Engineer: An aspartate on a loop, just before an exposed strand edge, marks this site on a DUF3642 domain-containing protein from Streptococcus.

The target sequence is: MFNVAPQLFLDGTYVLERFDEVKTLTIKDGTDQLETKKYDEKIDIDSVKVNVDKQIILIGDDMKTYQLDGNQLTLTEGDGSQDIYTKQ

The starting minibinder is: MEIEFELDGGYTVRIRLLEVYEEGGKIHYRFQVTLLDKNGNVLMTKESEIKIDVDVKLDDEQIINLMIRLARTRARIFLKKLAQ

Predicted starting complex, target first:
């Protein structure tokens, strides 16, 4: 129990649903990725890398800060805009 | 590359890979989705796309499953619209 890695507290599947797309963020050893499905037309898969010491998540080349509060994972851009995911 | 699979009601979904290329740090898979009725008549033809970050390691089976999942959704949405 004592040696749980900090990233394991984030482990899970997080969903953000918008009018035109569903974003599914998976955080799990060896399978960290973001899937963006736009209706029935496109699927876009981005790499994901997490730095728990700095509370940063890198999605592709896009660096964001994150905050986990209960079941909500908030990703904040450099301009302050936020995406709020719900843990499944 | 061409894949076919069946839906309920005798419909066939056909996937035809049109182009694979790398751009912007992603591998792009552009493919055609065709929906056929039980008599082989074409009901719908549309293009779909999958983009995968070069740093995400997916094998061929995983990529094919993504195409099938997207094509199935497209076919089902089209069929629902026809029923309206």

Analyst: All structures and binding outcomes here are computed, not measured. The binder's fourth strand pairs with the backbone of target Glu41, Ile43 and Ile45, while its first helix lies against that aspartate, target Asp40. Each step starts from the parent sequence, the best design so far.

Engineer: Characterise the effect of the binder replacement D53W.

Analyst: Predicted binding suffers. Tryptophan removes a negative charge beside target Asp46 and reaches target Gly60 and Asp61, but loses the hydrogen bond to the backbone of target Ser47. The new packing apparently does not repay that loss.

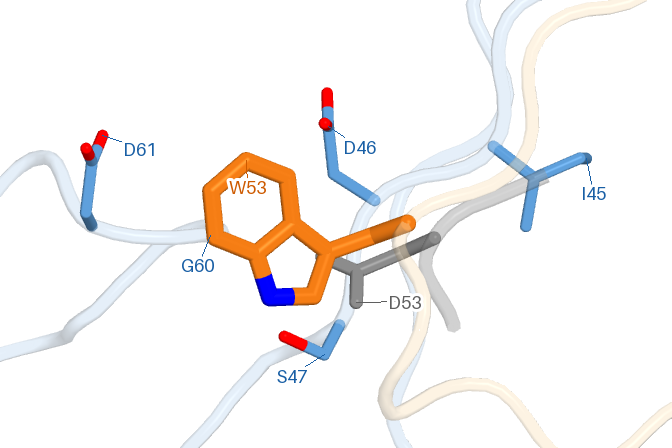
D53W near target Asp46, Ser47, Gly60 and Asp61, with the old side chain gray, the new one orange and target residues blue. Each close-up shows one of several predicted models, with close polar atoms joined by dashes; the text goes by what most predictions agree on, which may be fewer bonds.

Engineer: My colleague thinks K51W with L70Y binds more poorly than the parent sequence. Is that true?

Analyst: Yes, far more poorly in the prediction. Binder Trp51 gives up the salt bridge to target Asp44, and Tyr70 loses leucine's contacts with target Glu41 and Lys42. Binder Thr73 also leaves target Lys37, and a strand hydrogen bond disappears. Bulk may disturb the fit, though either replacement could be responsible.

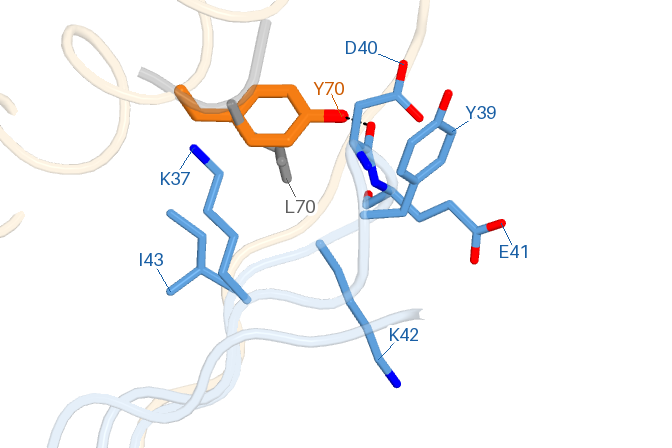
L70Y beside target Lys37 and Tyr39 through Ile43.

Engineer: Can you tell me whether K51S damages the interface?

Analyst: No, it is predicted to benefit binding, and it carries forward. Serine loses the salt bridge to target Asp44 but keeps the backbone pairing, while binder Glu49 gains a salt bridge to target Lys42. A short side chain may let that neighbouring pair form.

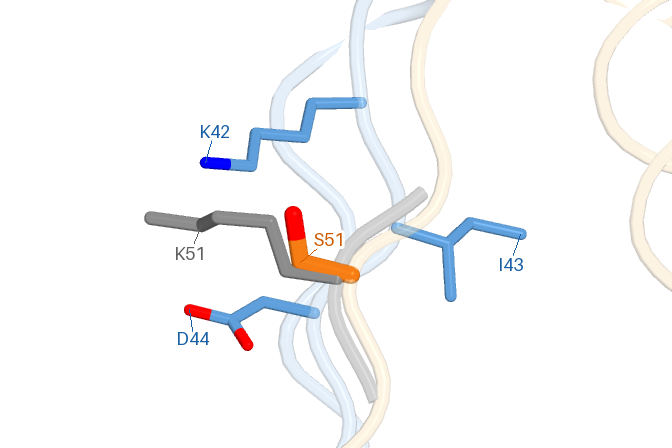
K51S beside target Lys42, Ile43 and Asp44.

Engineer: Does K26H with I77Q weaken the interaction?

Analyst: No, the modelled interaction is essentially unaffected, so the parent sequence stays. Binder His26 makes hydrogen bonds to target Asp44 and Asp46 where lysine made salt bridges, perhaps an adequate substitute. Binder Gln77 only grazes target Asp40, which isoleucine rested against.

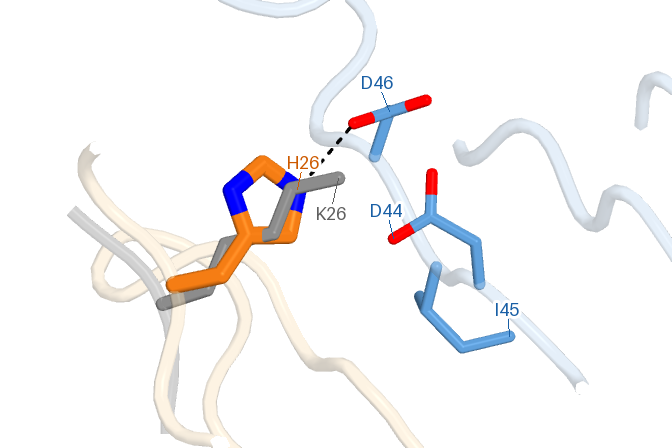
K26H beside target Asp44, Ile45 and Asp46.

Engineer: Would you keep or drop I50V with D53R?

Analyst: Keep it; predicted binding improves. Binder Arg53 removes the like charge near target Asp46 and forms a salt bridge with target Asp61, while still hydrogen bonding to target Ser47. Binder position 50 hardly meets target Ile43 in either form. Arginine seems the likelier cause, but the pair is not separated.

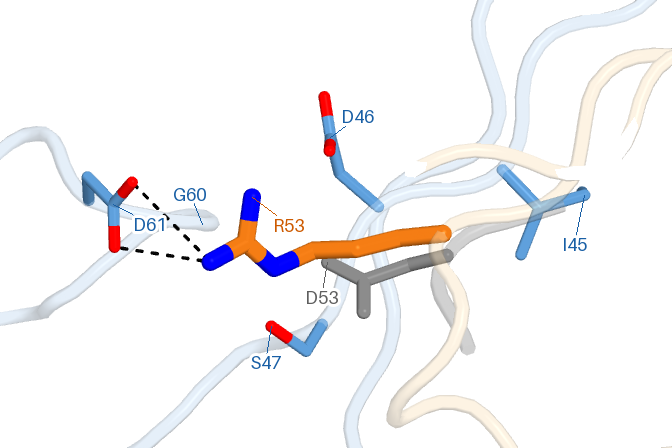
D53R near target Asp46, Ser47, Gly60 and Asp61.

Engineer: Describe how K26D with R74Y affects binding.

Analyst: Predicted binding suffers greatly, and no reliable bound arrangement emerges. In the parent sequence, binder Lys26 pairs with target Asp44 and Asp46, and binder Arg74 with target Asp40. Removing both positive charges and adding a negative one plausibly conflicts with this acidic surface.

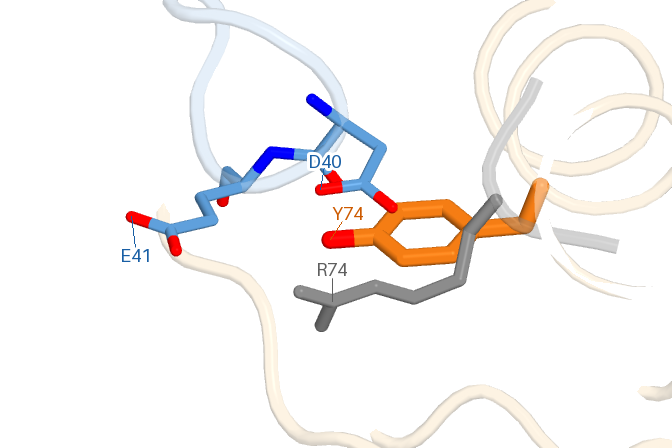
R74Y laid onto the earlier design's pose, beside target Asp40 and Glu41.

Engineer: Is my colleague correct that K57N binds more poorly than the parent sequence?

Analyst: No, computed binding is comparable, and the replacement is not retained. Neither lysine nor asparagine at this binder loop position makes lasting contact with the target.

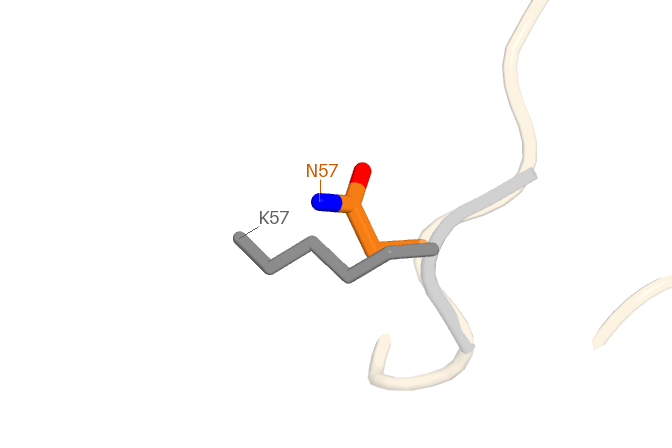
K57N, with no target residue near enough to be drawn.

Engineer: Could you say whether E49Y with L70W harms the interface?

Analyst: Yes, binding is expected to suffer badly. Binder Tyr49 keeps the strand pairing but loses the salt bridge to target Lys42. Binder Trp70 touches the same residues as leucine, yet binder Ser48 and Thr73 lose their hydrogen bonds to target Asp40 and Lys37, respectively. The large ring may push its neighbours out of place.

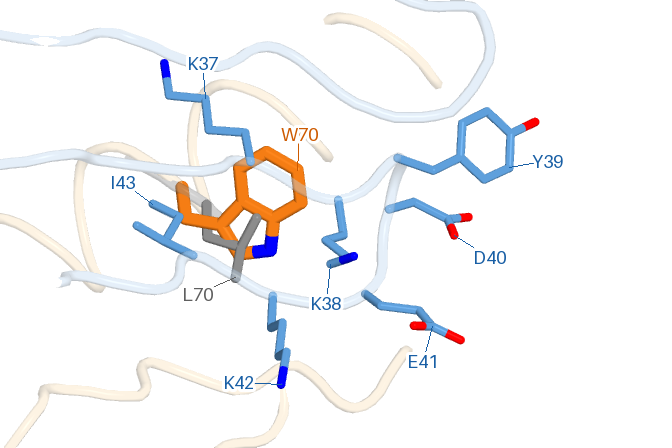
L70W beside target Lys37 through Ile43.

Engineer: Does E49K weaken the interaction?

Analyst: No, it is essentially unaffected in the prediction, and binder Glu49 stays. Lysine puts a like charge beside target Lys42 in place of the salt bridge, but the backbone bonds persist. That bridge therefore seems dispensable, which points toward L70W in the previous step and leaves the gain from K51S unexplained.

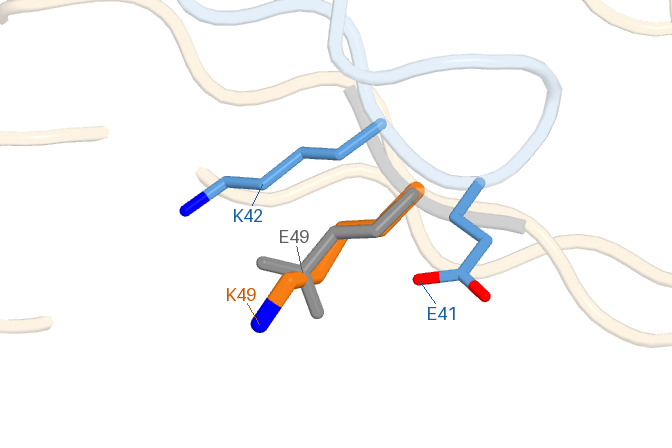
E49K beside target Glu41 and Lys42.

Engineer: Would you keep I77E or drop it?

Analyst: Either way; predicted binding doesn't shift, so the parent sequence stands. Like glutamine earlier, glutamate at this helix position only brushes target Asp40, suggesting that isoleucine's packing contributes little.

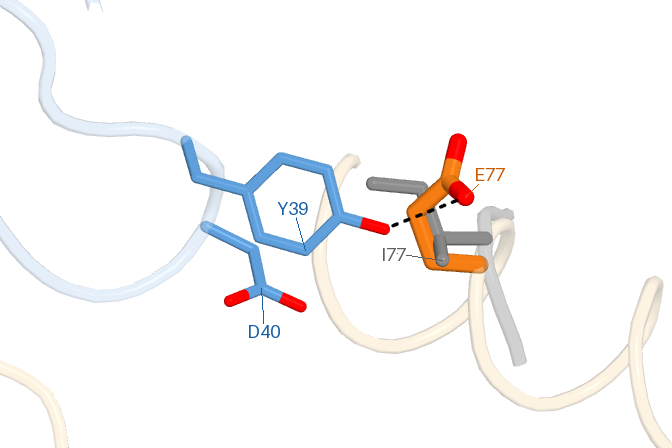
I77E near target Tyr39 and Asp40.

Engineer: Characterise the effect of L70E with T73S.

Analyst: Modelled binding falls sharply, with no dependable placement of the binder. Binder Leu70 normally lies against target Lys37 and Asp40 through Ile43, while binder Thr73 hydrogen bonds to that lysine. Glutamate would put a negative charge beside two target acids, a likely penalty, though this step alone cannot assign the blame.

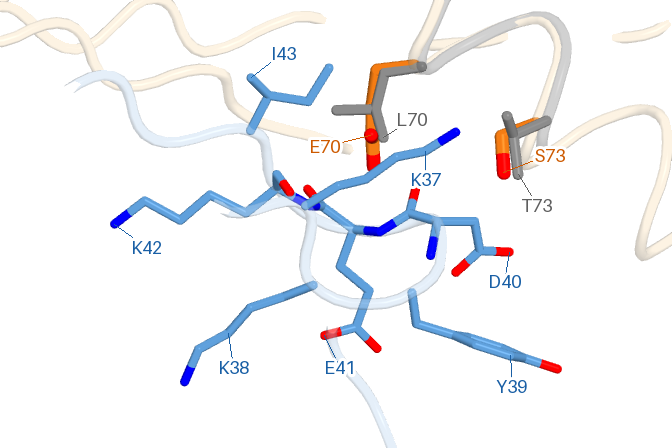
L70E and T73S laid onto the earlier design's pose, beside target Lys37 through Ile43.

Engineer: My colleague expects R69K with T73S to bind more poorly than the parent sequence. Do you agree?

Analyst: No, predicted binding is comparable, and neither is kept. Binder Lys69 preserves the salt bridge to target Glu35, and binder Ser73 keeps the hydrogen bond to target Lys37 despite losing threonine's packing. Since serine is tolerated here, L70E probably caused the preceding loss.

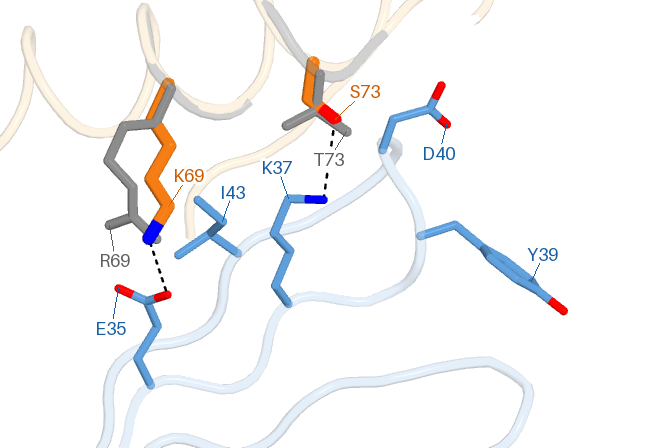
T73S and R69K near target Glu35, Lys37, Asp40 and Ile43.

Engineer: Can you tell me whether Q32E with T73D damages the interface?

Analyst: No, it is predicted to help binding, and both enter the parent sequence. Binder Asp73 trades threonine's hydrogen bond and packing for a salt bridge with target Lys37. Binder position 32, on the third strand, has no stable target contact before or after, so the new charge pair is the likelier explanation, though it is not tested alone.

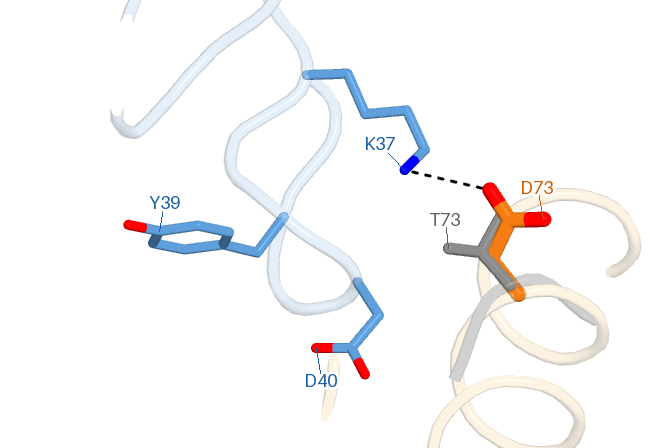
T73D beside target Lys37, Tyr39 and Asp40.

Engineer: Does I52F with R74F weaken the interaction?

Analyst: Yes, severely in the prediction, which finds no trustworthy complex. Binder Ile52 had rested on target Ile45, and binder Arg74 had formed salt bridges with target Asp40 and Glu41. Phenylalanine cannot replace those bridges and may also crowd the paired strands.

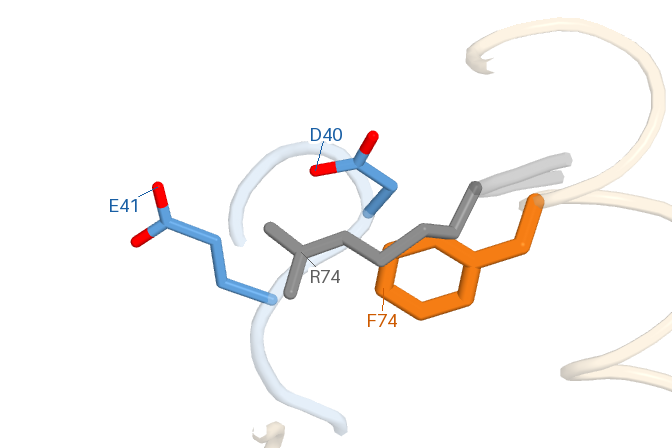
R74F laid onto the earlier design's pose, beside target Asp40 and Glu41.

Engineer: Would you keep or drop I52W with L70D?

Analyst: Drop it; computed binding suffers heavily, and the binder has no convincing position. Tryptophan may be too large against target Ile45, while aspartate would replace leucine's nonpolar surface with a charge beside target Asp40 and Glu41. Either could account for the loss.

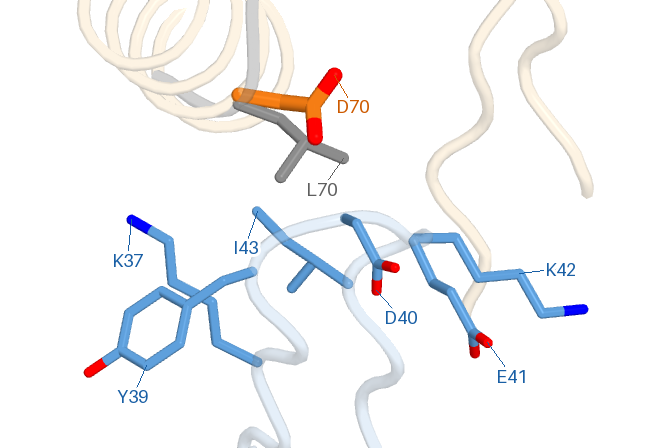
L70D with target Lys37 and Tyr39 through Ile43.

Engineer: How would you characterise the effect of K26R?

Analyst: Predicted binding is about the same, so lysine stays. Arginine keeps the salt bridge to target Asp46 and exchanges the one to target Asp44 for a hydrogen bond to the backbone of target Ile45, apparently an even trade.

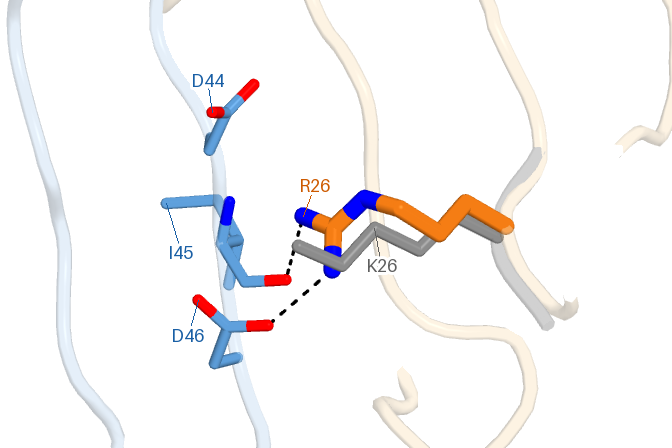
K26R beside target Asp44, Ile45 and Asp46.

Engineer: Which design is best overall?

Analyst: The one carrying Q32E, I50V, K51S, D53R and T73D. It has a confidently modelled interface and far better predicted binding than the start.

Its sequence is: MEIEFELDGGYTVRIRLLEVYEEGGKIHYRFEVTLLDKNGNVLMTKESEVSIRVDVKLDDEQIINLMIRLARDRARIFLKKLAQ

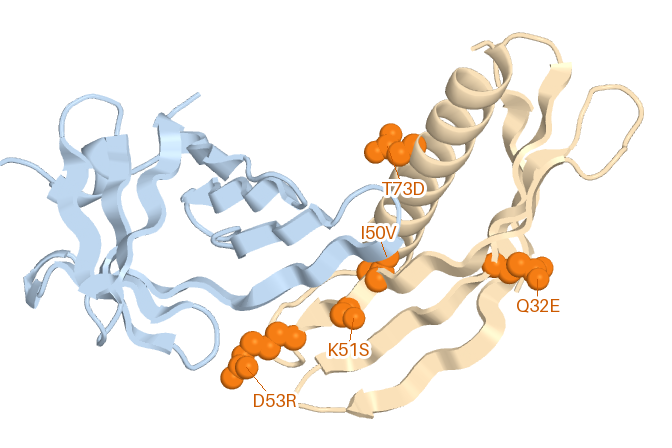
The final complex, with the target pale blue, the binder pale orange and side chains that differ from the start as orange spheres.

Engineer: What does this target want from a binder?

Analyst: The predictions favor a strand whose positions 49, 51 and 53 pair with the backbone of target Glu41, Ile43 and Ile45, with a small serine at binder position 51. They favor moderate aliphatic side chains for packing: binder Ile52 on target Ile45, and binder Leu70 across target Asp40 through Ile43.

Around these, they favor complementary charges: binder Arg53 toward target Asp61, binder Asp73 toward target Lys37, binder Arg74 toward target Asp40 and Glu41, and a positive residue at binder position 69 toward target Glu35. Binder position 26 accepts lysine, arginine or histidine near target Asp44 and Asp46, while binder positions 49, 57 and 77 tolerate polar replacements.

They argue against aromatics at binder positions 52, 70 and 74, tryptophan at 53, and acids at 26 or 70. Except for position 53, those warnings rest on paired replacements, so each individual cost remains an inference.